Researcher: The target is a bacterial DUF1579 domain-containing protein, possibly just one domain of it: MTTIRDLDRLTGTWTVTGGATGTVTYTWLDGGHFLVQHIDLHQNGQHVTGIEIIGHHRPFGAEQADPDVTSRFYGRDGETLDYVYDIDGDTLTIWGGHRGSPARYRADFDAEGTTLSGEWVWPGGSYRATQTRVR

The starting nanobody, numbered sequentially like the target, is: EVQLVESGGGLVQAGESLRLSCAASGSLDLFMDMGWYRQPPGKQREGVAAIIIDDELEYAESVKGRFAISKANAKNTVYLQMNSLRPEDTAVYYCKVRQGRASYWGQGTQVTVSS

Here is the predicted structure of the unmutated complex.
């Protein structure tokens, strides 16, 4: 079962190459419950910027947080997008919307933990997106 | 670069129908979802209808039963059939498609519904 702590491997700044290019930066929100991804990418002529907040949801009145690691992306055009994160060994999976979605990113960490090599896929398309740690 | 061109807007009387078209410059298979949004006078842009992952359809509550979204992959075109139009449907209607976190918007087409 993936926890938000398993995503500590993502912290820092990554250069993204492939079907999207630019930079993503992951930092912990104070309190250690949420990881914040700052996104600054270019894809097919569009400048994609925003933040994504990743963690275990705990709605008002819930005794425990949701066991899934989920996120919401907040973009420059005002639209929000939801995701589910999973790490299994050295494989990162990001499901679009819900766990098991046909739209998902899957990538493998290299042995050094400095490169995530992967791709987004969905019905009818795909693109590669490799993340290389800057620091 | 992805381009979207909306057409089919105009002035109609309440109760009439319009069909909007959104022609994409490339294959619709390049996108994870697609949809129609509208901006009423003096209000923020709001979602109207979408074809989401697995070709499921989503509609705003205010248009359910009156509007229908569809696509023709062979024509790279997304449609919005708008029936039983009301004055409150008056807005600029925008087509949008998405690939990952990237959204591509058309320039919009005006729909005006007179009482």

How does it sit?

Modeller: It has no reliably placed binding position. All structures here are computed, so every effect on binding is a prediction, not a measurement.

Researcher: What does the nanobody mutation G100V do in CDR3?

Modeller: Gly100 has no defined contacts to begin with. The change is predicted to boost binding greatly, and this candidate becomes the parent sequence. Val100 rests against target Trp120 and Tyr127, probably anchoring the loop on these aromatic strand residues while limiting its flexibility.

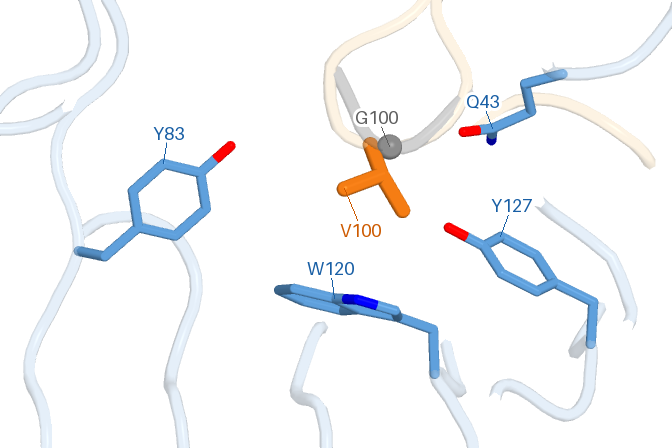
G100V near target Trp120 and Tyr127, with the old residue gray, the new orange and the target blue. Throughout, dashed lines are the polar contacts of just the one model drawn; some don't hold up in repeat predictions, and the text doesn't count them.

Researcher: And M32W with A102N?

Modeller: Met32 in CDR1 touches target Trp120 and Trp122, while Ala102 in CDR3 touches target Gln43. The pair is expected to hurt. Trp32 reaches target Tyr83 but leaves Trp122, and Asn102 hydrogen-bonds to the Gln43 backbone. Binder Gln99 loses target Tyr127 and its backbone bond to Gln43, so the added bulk may displace CDR3.

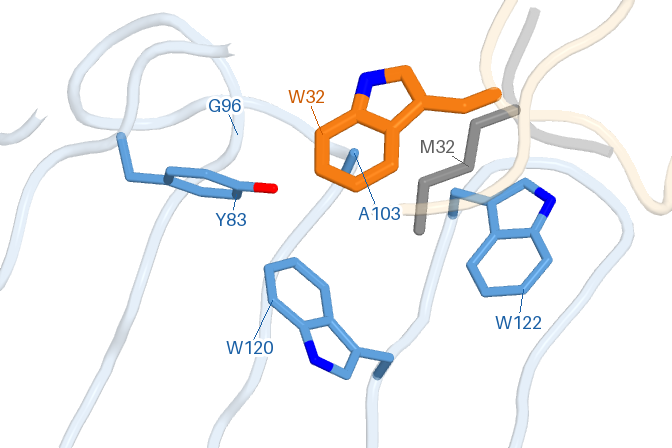
M32W with target Tyr83, Trp120 and Trp122.

Researcher: What about F31L and Q99M?

Modeller: Phe31 grazes target Trp122. Gln99 hydrogen-bonds to target Gln43 and Asn44 and lies against Trp122 and Tyr127. Together they are predicted to diminish binding. Leu31 still grazes Trp122, but Met99 makes none of those hydrogen bonds, suggesting this spot needs a polar side chain.

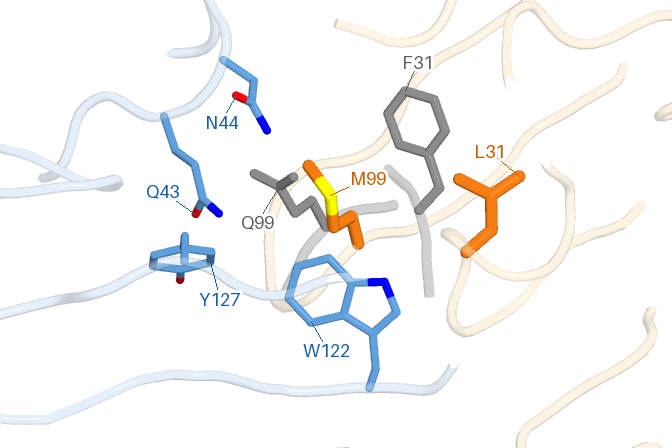
Q99M and F31L with target Gln43, Asn44, Trp122 and Tyr127.

Researcher: Suppose R98L and R101N replace the CDR3 arginines.

Modeller: Arg98 touches target Leu81; Arg101 lies on target Ile39 and Phe73 and forms a salt bridge with Glu52. This candidate is expected to reduce affinity. Leu98 keeps Leu81. Asn101 retains Phe73 and hydrogen-bonds to Tyr83 but loses Ile39 and the salt bridge, the likelier cost.

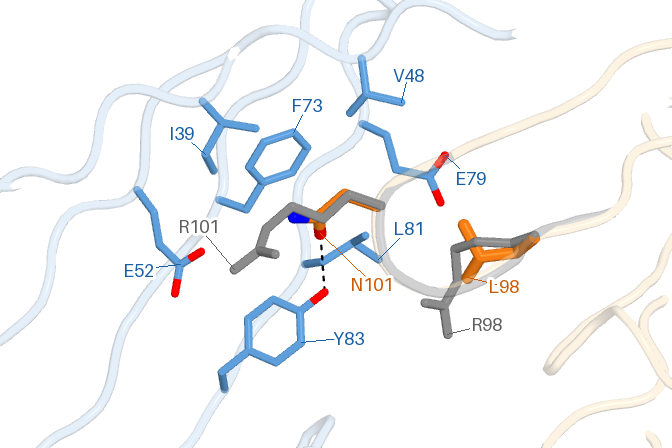
R101N and R98L with target Ile39, Glu52, Phe73 and Leu81.

Researcher: How do L30I and D54F fare?

Modeller: Leu30 brushes target Trp122, and Asp54 in CDR2 brushes target loop residues Pro102 and Pro123. They are predicted to diminish binding sharply. The nanobody no longer has a dependable placement, leaving no contacts to explain why.

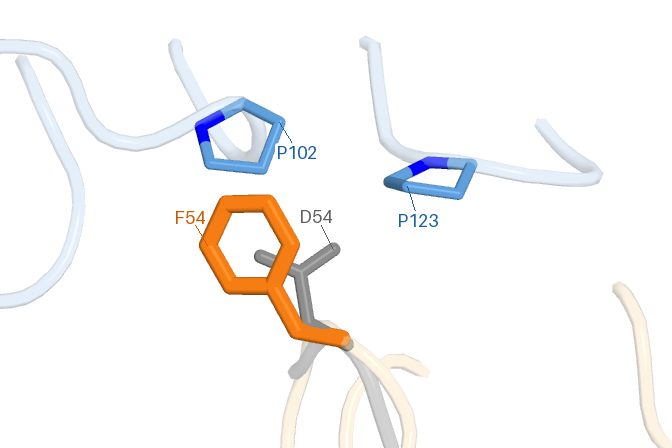
D54F with target Pro102 and Pro123.

Researcher: And L30F with Y104N?

Modeller: Leu30 has that same light contact. Tyr104 in CDR3 hydrogen-bonds to the target Gln43 backbone and lies against Asn44 and Gln46. Predicted binding is essentially unchanged, so the parent sequence stays. Phe30 remains peripheral, while Asn104 hydrogen-bonds to Asn44 and still touches Gln46, perhaps compensating for the lost ring.

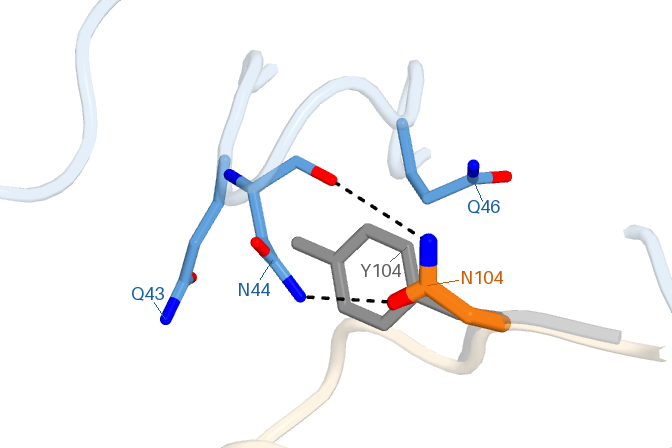
Y104N with target Gln43, Asn44 and Gln46.

Researcher: What happens with L30R and I53V?

Modeller: Leu30 skims target Trp122, and Ile53 in CDR2 sits on target Pro102, Ala103 and Pro123. The combination is expected to enhance affinity, and both mutations carry forward. Arg30 hydrogen-bonds to target Asn44, while Val53 keeps the prolines. The new polar contact may contribute, though neither mutation appears alone.

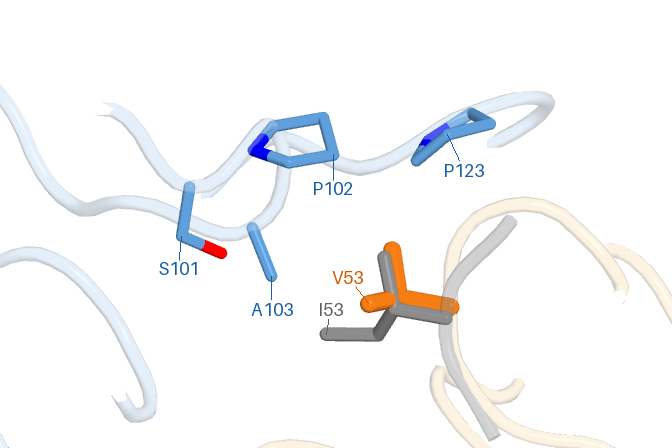
I53V with target Pro102, Ala103 and Pro123.

Researcher: What of D54Y with V100I?

Modeller: Asp54 is at the fringe of the target prolines, and Val100 meets target Trp120 and Tyr127. These changes are expected to hurt. Tyr54 lies against both prolines and Ala103, but Ile100 loses Tyr127. Binder Asp29 and Arg30 also lose hydrogen bonds, so either larger residue may shift the fit.

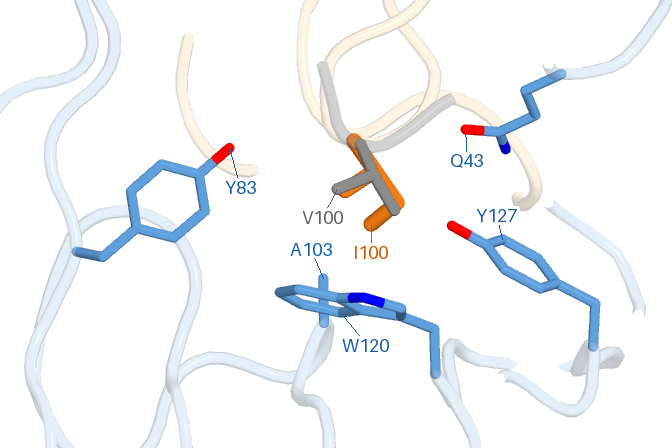
V100I with target Trp120 and Tyr127.

Researcher: And D29S with D55G?

Modeller: Asp29 in CDR1 bonds through its backbone to target Trp122 and touches Gly124. Asp55 in CDR2 has no persistent contact. This pair is predicted to boost binding and joins the parent sequence. Ser29 keeps those contacts and adds a hydrogen bond to the Gly124 backbone, while Gly55 stays free. That bond could help, as could shedding negative charge near an acidic target.

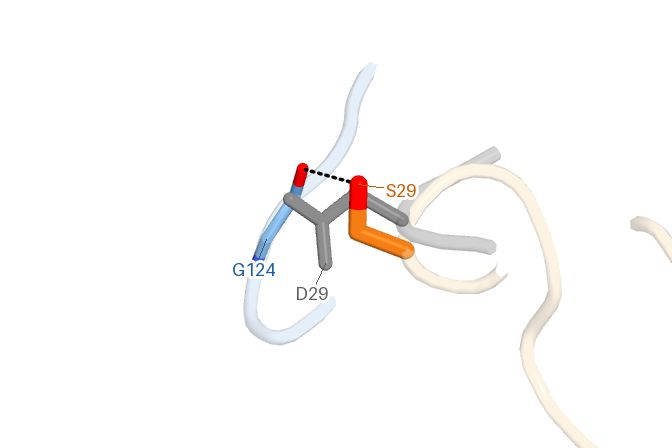
D29S with target Gly124.

Researcher: What if Y104N comes with D54L?

Modeller: Asp54 now touches target Pro102, and Tyr104 hydrogen-bonds to target Gln43 and Asn44 while resting on Asn44 and Gln46. The pairing is expected to reduce affinity. Leu54 only keeps Pro102. Asn104 bonds to the Asn44 backbone, but the Gln43 bond goes, as does binder Ser103's backbone bond to Gln46. Since Y104N was tolerated earlier, Leu54 or the changed parent sequence may matter.

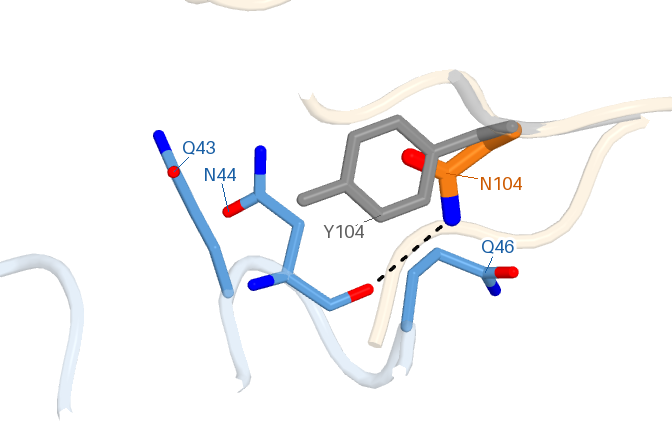
Y104N with target Gln43, Asn44 and Gln46.

Researcher: What does Q99T do alone?

Modeller: Gln99 links target Gln43 and Asn44 with Trp122 and Tyr127. The mutation is expected to hurt badly. Thr99 retains only a hydrogen bond to Gln43. Threonine is probably too short to span the site, whereas methionine had length without the hydrogen-bonding amide.

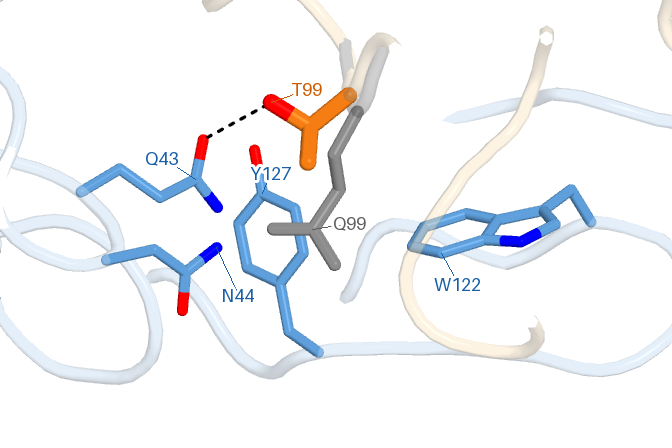
Q99T with target Gln43, Asn44, Trp122 and Tyr127.

Researcher: And S29H with S103A?

Modeller: Ser29 hydrogen-bonds to target Trp122 and Gly124, and Ser103 in CDR3 to target Gln46 and Glu79. No appreciable change in binding is predicted, and the parent sequence stands. His29 and Ala103 keep only their own backbone bonds, to Trp122 and Gln46 respectively, so the serine hydroxyls seem dispensable.

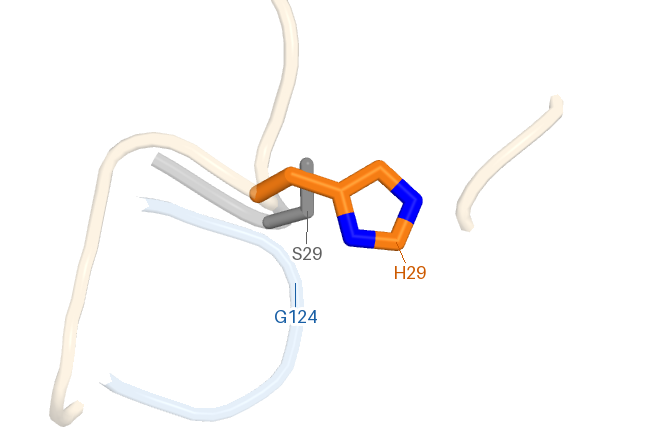
S29H with target Gly124.

Researcher: How about S29L with D54Y?

Modeller: Ser29 holds target Trp122 and Gly124, while Asp54 touches target Pro102. Together these are predicted to diminish binding. Leu29 has no lasting contact, although binder Arg30 takes over the backbone bond to Trp122. Tyr54 moves to target Gly97 and His98. Either rearrangement could be responsible.

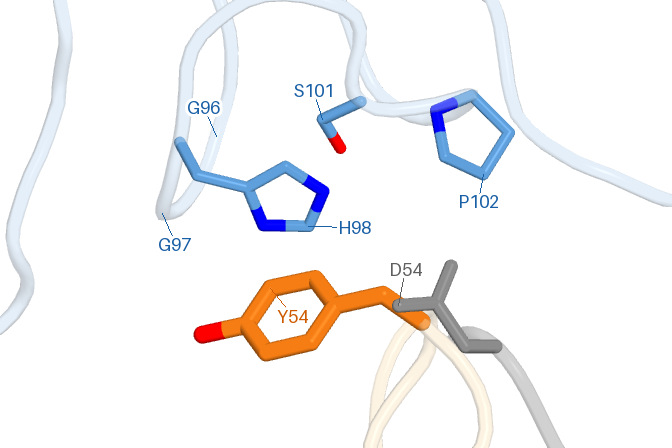
D54Y with target Gly97, His98 and Pro102.

Researcher: And M32T with R101P?

Modeller: Met32 contacts target Ala103, Trp120 and Trp122. Arg101 lies along target Ile39, Phe73 and Tyr83 and pairs with Glu52. This candidate is expected to reduce affinity severely. Thr32 keeps only Trp122, Pro101 touches only target Val48, and binder Val100 loses Tyr127. Both replacements probably lack the necessary reach, and proline also removes the charge and constrains the loop.

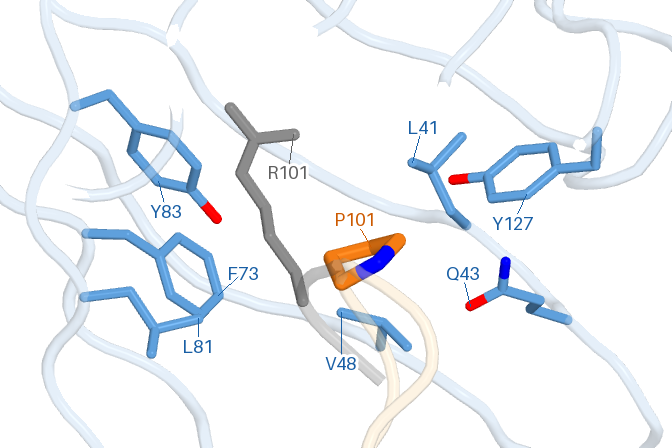
R101P with target Val48, Phe73 and Tyr83.

Researcher: What does Y104D do?

Modeller: Tyr104 engages target Gln43, Asn44 and Gln46. Aspartate here is predicted to diminish binding greatly. Asp104 makes only a hydrogen bond to Gln46, and binder Ser103 loses its backbone bond there. Because similarly sized asparagine can be tolerated, negative charge is a likelier problem than size alone.

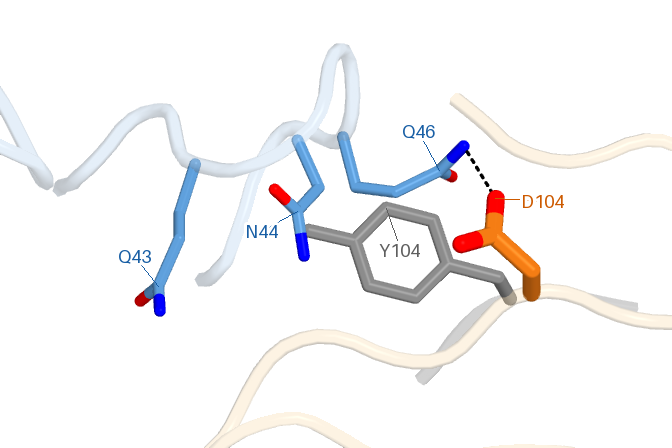
Y104D with target Gln43, Asn44 and Gln46.

Researcher: Which design comes out best?

Modeller: The one carrying D29S, L30R, I53V, D55G and G100V. It is predicted to bind far better than the start, with moderate confidence in the interface. Its sequence is: EVQLVESGGGLVQAGESLRLSCAASGSLSRFMDMGWYRQPPGKQREGVAAIIVDGELEYAESVKGRFAISKANAKNTVYLQMNSLRPEDTAVYYCKVRQVRASYWGQGTQVTVSS

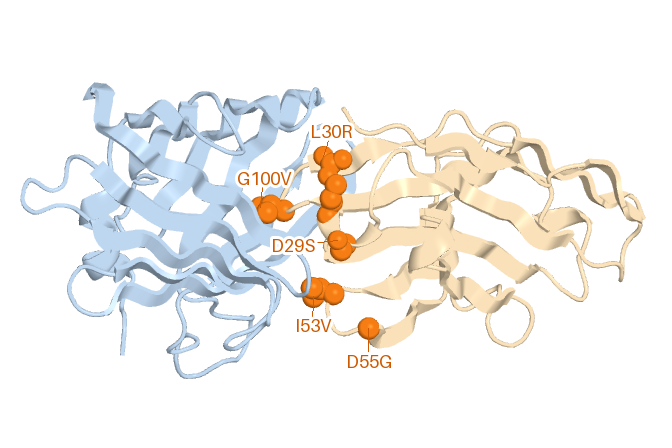
The final complex, with the target pale blue, the binder pale orange and side chains that differ from the start as orange spheres.

Researcher: So what does this target want?

Modeller: The predictions favor an interface led by CDR3. That means a compact hydrophobic Val100 on target Trp120 and Tyr127, a long polar Gln99 reaching Gln43 and Asn44, and a long, positive Arg101 crossing Ile39, Phe73 and Tyr83 to Glu52. Binder Lys96 pairs with target Glu79, and Tyr104 suits the polar stretch from Gln43 to Gln46.

Support comes from flexible Met32 on the target tryptophans, small Val53 by target Pro102, and backbone hydrogen bonds from binder positions 29 and 103.

The predictions argue against glycine at 100, threonine at 99 and aspartate at 104. They also discourage replacing Met32 or Arg101, or putting large hydrophobic residues at 54, though that evidence comes only from paired mutations.